# Shaping a nanobody interface against YcgR

The target is the flagellar brake protein YcgR from Thauera aminoaromatica: MAELSTPSPASPAPLDGGRGDELEKFTLRGARQILQLLQDLITHRGLITAHTGGGHSFMTAVLKVDEERGRVVLDPSPDPQANRRALAAPRLTCVTQLDGIRIQFPLVGLGEGQDKGRPALFAPLPAEMLRLQRREFYRLQVPLAHELSCLLKAEDLARKPVEVSARVIDIGAGGVAVVVPTGAAEFVIGGTLPACRLALPDGEPIELDLEVRNLNRQTQRNGTEQLRVGLRFAALPRAADTRIQRYIFKTERALNAKARGGL

The starting binder is a nanobody (VHH): DVQLVESGGGLVQAGGSLRLSCAASGFTFSSYAMYWGRQAPGKGREWVSGISSGGGRTAYASSVKGRFTISRDNAKNTLYLQMNNLKPEDTALYYCAKQDWYSGEFPYWGQGTQVTVSS

Structure prediction before any mutation:
């Protein structure tokens, strides 16, 4: 499911945990790559949030790419004020998702006109598009039945040490993602949590240092808010790495056997 | 409307110090972790430092750890970066950033303040 709405940001690229050059590797600048990505958005009928500045945005879609004229055709808003804001804006920041991957691109020089006799918005092809695939490694989605947990040694709002037992929702060679109740502890992207304890089903918990890579608030179906914390293994001993990889392989084999057996 | 306005940049000799400020408005400043980033000419954006909403947790890129200190004053809605022992490689446009809670992205950042360190 593509996101339904986002707050109205003016700025395009995100800040990602002290890795300035990592954003560059997600940026497409080749004309052929840009055309293909726009065509994929058309094919998948991706809804786009177009931010016009000043906290305003509207929903649109790429209707077609006019390669001969070097421009993209957008669906206008049914709200005339949104269209006027878009036409007056020095740029649109377009945000969408394709197969769960965030796509972001600027459009400048927006104009209005007709496409097959219907109102449409037009802009030159973007010079760049951000296709933000944040993970390089496979991440196993941890089955709920495993109840994998990680004990975090963190601080509360009063700067006092706290231990928070966090449920592990995914795990890979490079890290884990966990969930904690909102307000249970203070986190900051780039922060290190030393001497945390990852509880795997076999053996004693693994002591390891974790680095916070991302933070998201999430609303559960029942309305409860929790914090998703993306954690990287800062320095993983070889024995700990072996145990994690063994857990991943064994769990994947069990899940694959169920999928085949359930046929 | 989220607004982030950086100030305090300038020209300084290597070994010198500068203190950057980021004035925040349009949101409840004390509820958000805040970040400094920088972009040197011809290079991508680089994360520099972060501070938790209450100010009790800080984090630094390895290139600035021990030389830079992030702080905040929630009563004044202001974020700071104290930069000591500056090096020519610290020359960059410095900007502050705010995370969007629900997407986890950083769509809010200022125009930046230029820091130039001469050798």
């Amino acid at each position: 499911m593509a996101e339904l709405s986002t707050p109205s940001p003016a700025s395009p690229a995100p800040l990602d945990g002290g890795r300035g050059d990592e954003l560059e590797k997600f940026t497409l600048r080749g004309a052929r790559q840009i055309l293909q990505l726009l065509q994929d958005l058309i094919t998948h009928r991706g809804l786009i949030t177009a931010h016009t500045g000043g906290g305003h945005s509207f929903m649109t879609a790429v209707l077609k790419v006019d390669e001969e004229r070097g421009r993209v055709v957008l669906d206008p808003s049914p709200d005339p004020q949104a269209n006027r804001r878009a036409l007056a804006a020095p740029r649109l920041t377009c945000v969408t998702q394709l197969d769960g991957i965030r796509i972001q691109f600027p459009l400048v020089g927006l104009g209005e006109g007709q496409d097959k006799g219907r109102p449409a918005l037009f802009a030159p092809l973007p010079a760049e598009m951000l296709r933000l695939q944040r993970r390089e490694f496979y991440r196993l989605q941890v089955p709920l039945a495993h109840e994998l947990s990680c004990l975090l040694k963190a601080e509360d709002l009063a700067r006092k040490p706290v231990e928070v037992s966090a449920r592990v929702i995914d795990i890979g060679a490079g890290g884990v993602a966990v969930v904690v109740p909102t307000g249970a502890a203070e986190f900051v992207i780039g922060g290190t949590l030393p001497a945390c304890r990852l509880a795997l089903p076999d053996g004693e918990p693994i002591e390891l240092d974790l680095e916070v890579r991302n933070l998201n608030r999430q609303t559960q179906r029942n309305g409860t808010e929790q914090l998703r914390v993306g954690l990287r293994f800062a320095a993983l001993p070889r024995a700990a790495d072996t145990r994690i990889q063994r857990y991943i392989f064994k769990t994947e084999r069990a899940l694959n056997a169920k999928a085949r057996g359930g046929l | 409307d989220v607004q982030l306005v950086e100030s305090g940049g300038g020209l300084v000799q290597a070994g010198g110090s500068l203190r950057l400020s980021c004035a925040a408005s349009g949101f409840t400043f004390s509820s958000y972790a805040m970040y400094w980033g920088r972009q040197a000419p011809g290079k991508g954006r680089e994360w520099v430092s972060g501070i938790s909403s209450g100010g009790g947790r800080t984090a630094y890129a390895s290139s600035v750890k021990g030389r830079f200190t992030i702080s905040r004053d929630n009563a004044k809605n202001t974020l700071y970066l104290q930069m000591n022992n500056l090096k020519p490689e610290d020359t960059a446009l410095y900007y502050c950033a705010k995370q969007d809670w629900y997407s986890g992205e950083f769509p809010y950042w200022g125009q930046g303040t230029q820091v130039t360190v001469s050798s």

The site has two main parts. At the target's Glu186–Gly190 stretch, the binder's CDR2 loop hydrogen-bonds to the glutamate, with binder Tyr35 and Trp47 resting farther along. The binder's CDR3 loop follows the target's Leu215–Arg217 strand and reaches target Pro14 and Leu15.

Numbering is sequential along each chain, without an antibody scheme, and all mutations are the binder's. Every structure and outcome here is computed, and none is confirmed by experiment.

## CDR2 position 57 and the other loops

Q: What do A33V in CDR1 and R57S in CDR2 do to the starting design?

A: Predicted affinity is lower. Originally, binder Ala33 grazes target Phe187 and Val188, while binder Arg57 lies against target Glu155 and Glu186. The variant cannot be placed reliably, so contacts cannot explain the loss.

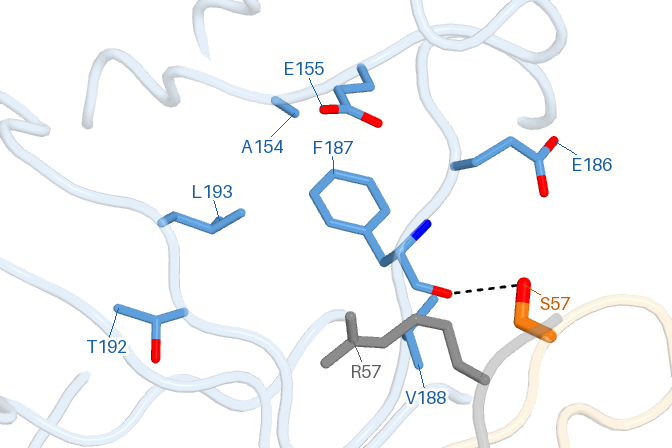
R57S near target Glu155 and Glu186, with the old side chain gray, the new one orange and target residues blue. The close-ups each come from a single predicted structure, whose polar contacts are dashed; the text goes by what most predictions agree on, which may be fewer bonds.

Q: What if R57S comes with D100T and Y102E in CDR3?

A: This variant scores below the start. Binder Asp100 has no steady partner to lose, but Tyr102 leans on target Arg217. Removing that ring and the arginine may cost packing, though the new arrangement is uncertain.

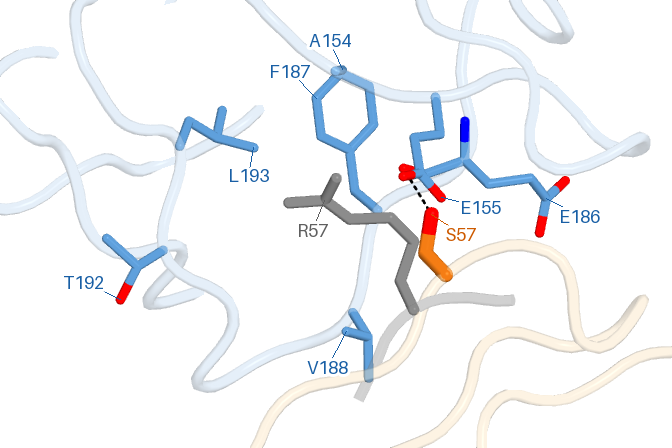
R57S beside target Glu155, Glu186 and Phe187.

Q: And R57S and Y102E with CDR3's P107D?

A: Predicted binding is essentially unchanged. Binder Ser57, Glu102 and Asp107 make only faint contacts. The nanobody shifts, losing packing at target Pro14 and Ser11 while its N-terminus meets target Gly54–His56, perhaps in compensation.

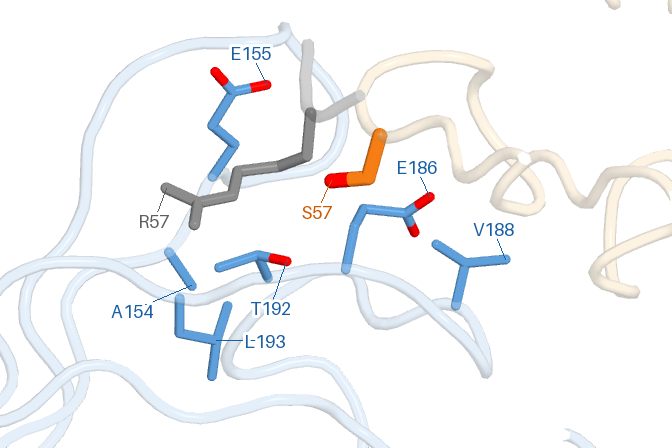
R57S with target Glu155, Glu186 and Val188.

Q: How do R57S and Y102E fare with CDR3's Q99S?

A: Predicted binding is probably reduced, and the start remains the current lead. Binder Gln99 hydrogen-bonds to the backbone of target Leu215. Serine may be too short for that, but no dependable structure confirms it.

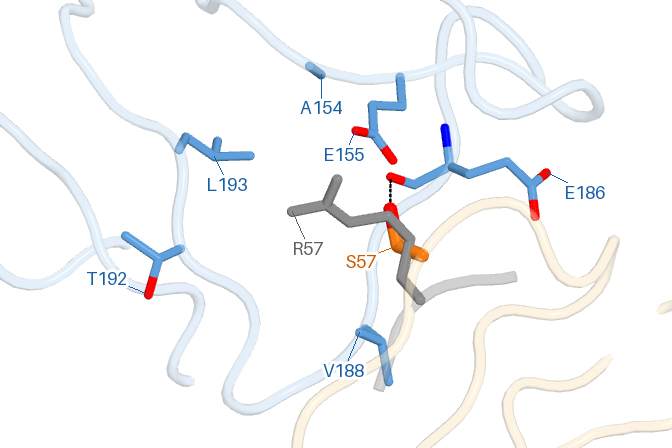
R57S amid target Ala154, Glu155 and Glu186.

## The CDR2 turn, with CDR1 and CDR3

Q: What happens when G54S joins R57S within CDR2?

A: Predicted affinity is higher, making this the current lead. Binder Ser54 keeps glycine's backbone hydrogen bonds to target Arg159 and Glu186, and its hydroxyl adds one to that glutamate, a good acceptor. Binder Ser57 gives up arginine's packing and the pose shifts, so neither mutation earns sole credit.

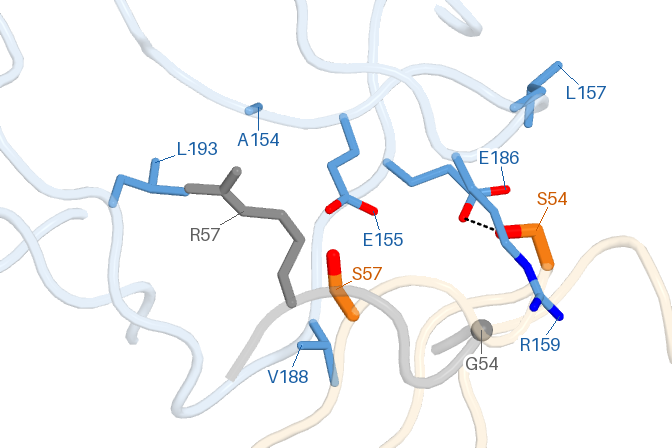
G54S and R57S near target Glu155, Arg159 and Glu186.

Q: What follows from S54G plus G104S in CDR3?

A: The variant scores far below the current lead and has no reliable pose. The hydroxyl serving target Glu186 is gone. Binder Gly104 skims target Leu215 and Asn216, where a side chain might not fit.

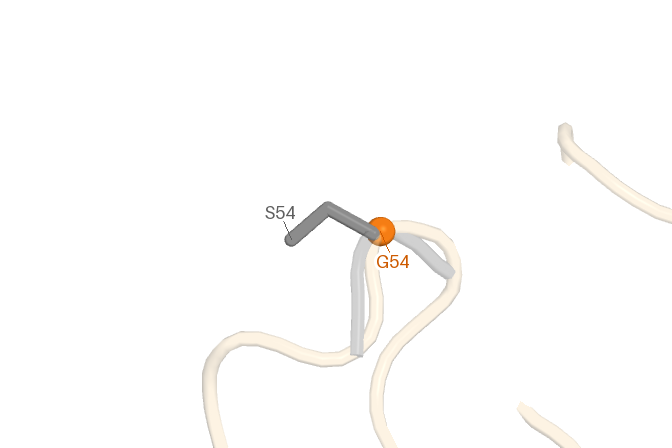
S54G, with the old binder overlaid on the new pose and no target residue close enough to draw.

Q: What about G55Y alone?

A: A much weaker binder is expected. Binder Gly55 sits lightly beside target Arg159 and Glu186. The turn may need glycine's small size or backbone freedom, although the variant's placement is unresolved.

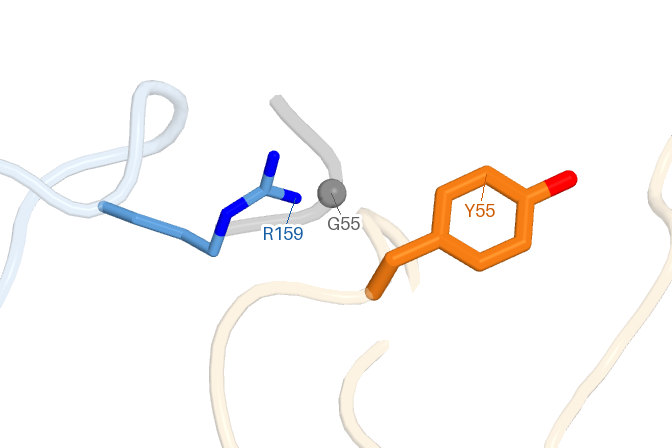
G55Y beside target Arg159.

Q: How does S54G combine with S103D and G104S?

A: Predicted binding is sharply reduced. In the current lead, binder Ser103 and Gly104 only brush the target strand around Asn216. Without a trustworthy pose, added charge, added bulk and the lost Ser54 bond cannot be separated.

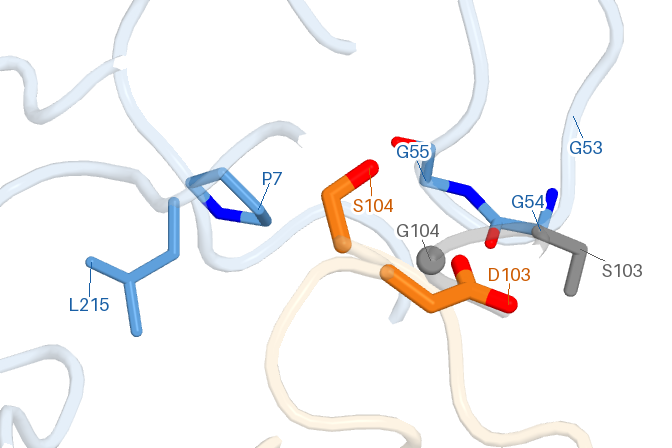
S103D and G104S near target Gly53–Gly55 and Leu215, with the old binder overlaid on the new pose.

Q: And S54G with Y32W in CDR1?

A: Predicted affinity is far lower. Binder Tyr32 has no consistent target partner, and S54G removes a hydrogen bond to target Glu186. No clear complex emerges to explain so large a drop.

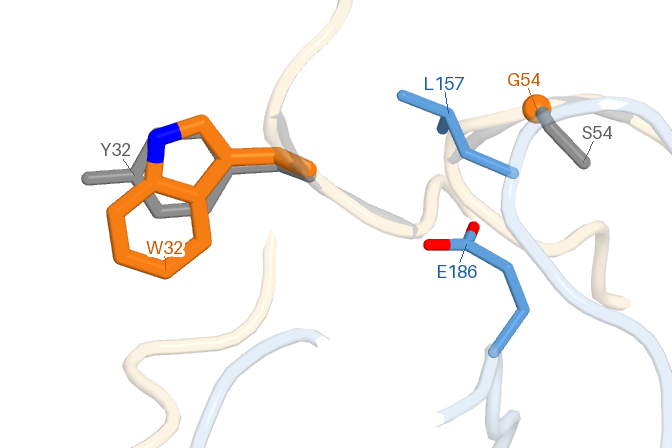
S54G and Y32W with target Leu157 and Glu186, the old binder superimposed on the new pose.

Q: What does S54G do alongside Y102E and S103V?

A: Predicted binding is greatly improved, and all three enter the current lead. Binder Glu102 forms a backbone hydrogen bond to target Asn216, which tyrosine only grazes. Binder Val103 touches lightly, as serine does.

As the pose shifts, binder Ser53 loses its bond to target Glu186, but the backbones of binder Gly54, Gly55 and Gly56 all engage that residue. Backbone amides suit a carboxylate, which may help explain the gain.

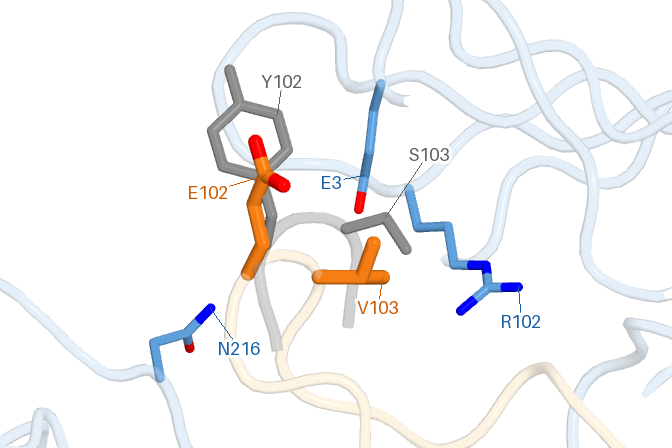
Y102E and S103V near target Arg102 and Asn216, with the old binder overlaid on the new pose.

## CDR3 along the target strand

Q: What comes of D100Y with V103S?

A: This pair scores far below the current lead. Binder position 100 trades a faint touch on target Leu215 for packing against target Glu3 and Leu4, and binder Ser103 bonds to target Arg102 and Asn216. However, the shift costs binder residues 55–57 their hold on target Glu186, which plausibly matters more.

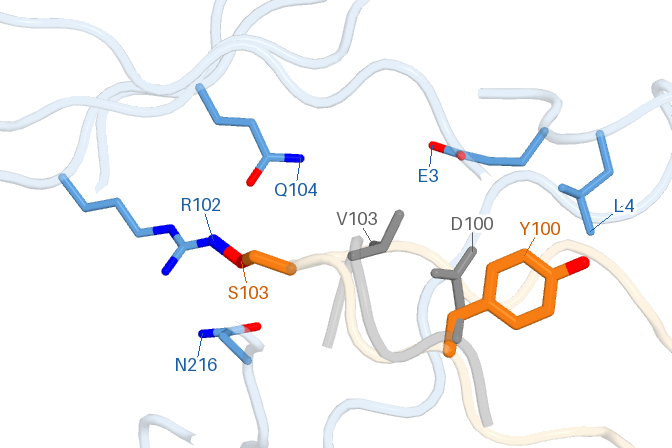
D100Y and V103S near target Glu3, Leu4, Arg102 and Asn216, the old binder superimposed on the new pose.

Q: How do W101Y, V103W and E105S perform together?

A: Predicted affinity is slightly higher, and all are carried forward. Binder Tyr101 preserves tryptophan's contacts with target Leu215, Arg217 and Leu227. The broad ring of binder Trp103 settles against target Gln97 and Arg102, perhaps offsetting the lost salt bridges from binder Glu105 to target Arg102 and Arg134.

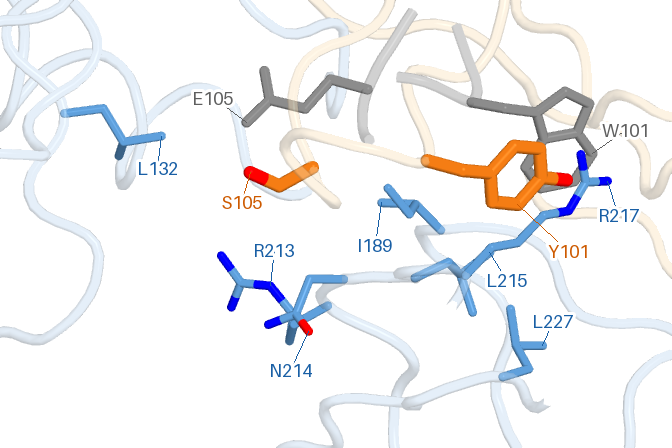
W101Y and E105S among target Ile189, Leu215, Arg217 and Leu227.

Q: What about two threonines, Q99T and S105T?

A: The variant is expected to be a far weaker binder. In a different pose, binder Thr105 reaches target Arg102 and Gln104, but Thr99 loses glutamine's contact with target Leu215. Like Q99S, this suggests that length matters at 99, though neither mutation is isolated.

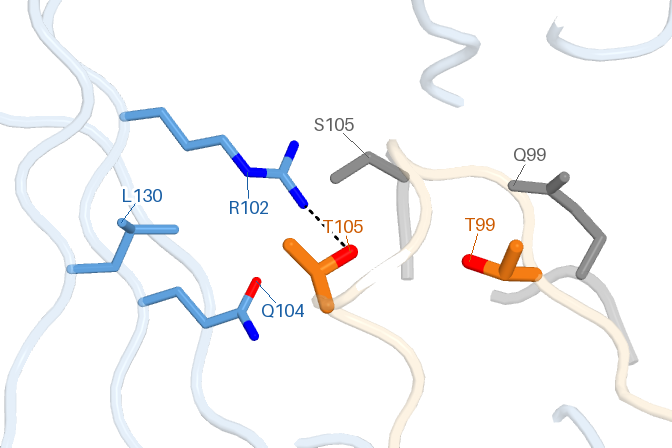
Q99T and S105T with target Arg102, Gln104 and Leu130, the old binder overlaid on the new pose.

Q: What does S105Q do alone?

A: Predicted binding stays about the same, so the current lead keeps serine. Whereas binder Ser105 just brushes target Ile189, glutamine meets target Leu15 and hydrogen-bonds to target Arg134. Meanwhile binder Trp103 loses its packing against target Arg102, so gains and losses may cancel.

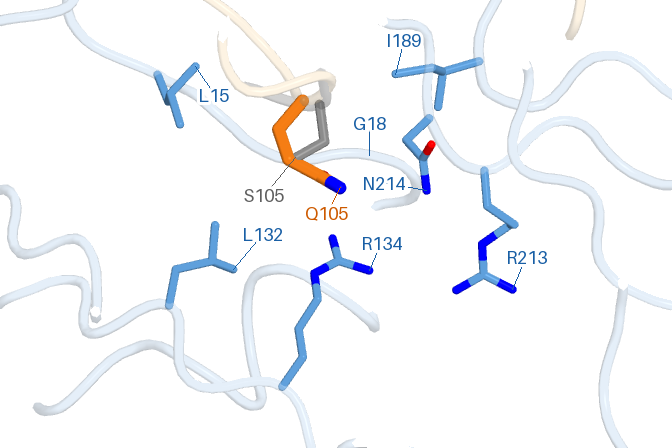
S105Q near target Leu15, Arg134 and Ile189.

## The CDR2 edge and the base of CDR3

Q: What is the effect of G56Y, S57V and F106V?

A: Predicted affinity is lower. Binder Val106 nestles against target Pro12–Leu15, where phenylalanine makes slight contact, and binder Tyr56 meets target Arg159. Yet CDR2 loses backbone bonds and packing at target Glu186, a likely cost.

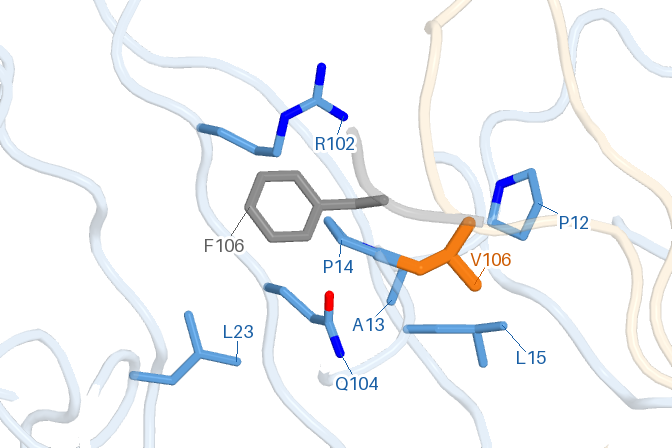
F106V beside target Pro12, Ala13, Pro14 and Leu15.

Q: How do S105Y, P107Q and Y108I compare?

A: Predicted binding is improved, and this becomes the current lead. Binder Tyr105 hydrogen-bonds to target Arg134 and lies against it and target Asn214, offering far more surface than serine. Binder Gln107 stays peripheral, like proline. Binder position 108 exchanges target His51 for packing against Leu15 and a backbone bond with Ala13. The pose also shifts, so credit belongs to the set.

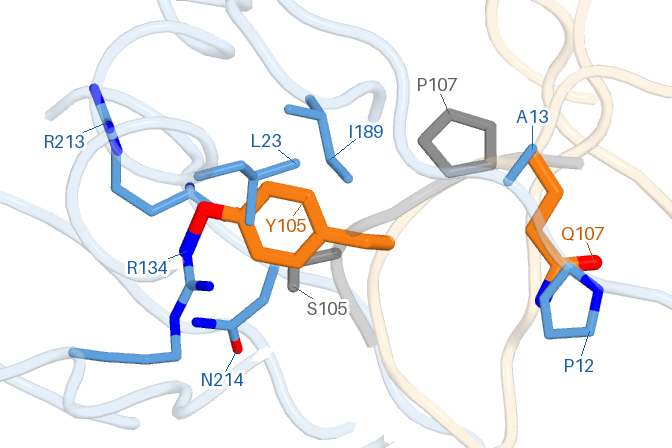
S105Y and P107Q near target Pro12, Ala13, Arg134 and Asn214, with the old binder overlaid on the new pose.

## The whole interface

The best design overall scores far above the start and has a confidently modelled interface: DVQLVESGGGLVQAGGSLRLSCAASGFTFSSYAMYWGRQAPGKGREWVSGISSGGGSTAYASSVKGRFTISRDNAKNTLYLQMNNLKPEDTALYYCAKQDYEWGYFQIWGQGTQVTVSS

It carries R57S, W101Y, Y102E, S103W, E105Y, P107Q and Y108I.

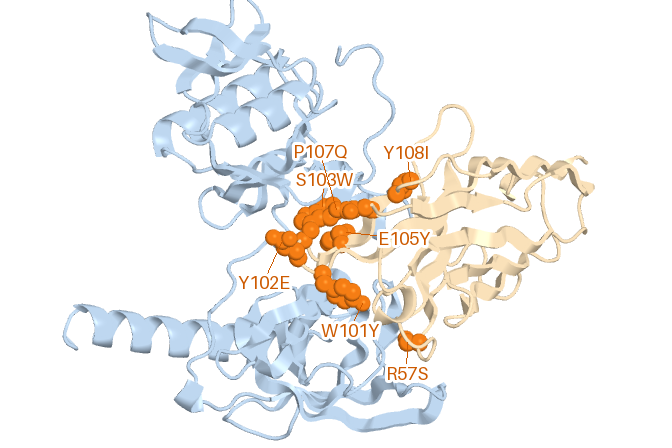
The final complex, with the target pale blue, the binder pale orange and side chains differing from the start as orange spheres.

The predictions favor a compact CDR2 around target Glu186, with binder Ser52 and Ser57 flanking glycines at 54–56 that offer backbone hydrogen bonds. Serine at 54 also serves in an earlier pose. Nearby, the rings of binder Tyr35 and Trp47, never varied, cover target Val188–Gly190.

In CDR3, they favor glutamine's reach at 99, an aromatic ring at 101 and glycine at 104 along the target strand. Large rings at binder 103 and 105 meet target Arg102 and Arg134, and hydrophobic residues at 106 and 108 meet target Leu15. Most of these preferences are inferred from combined mutations.

The predictions argue against bulk in the CDR2 turn, especially at 55, shortening binder Gln99, adding a side chain at 104, and gaining peripheral contacts at the expense of the hold on target Glu186.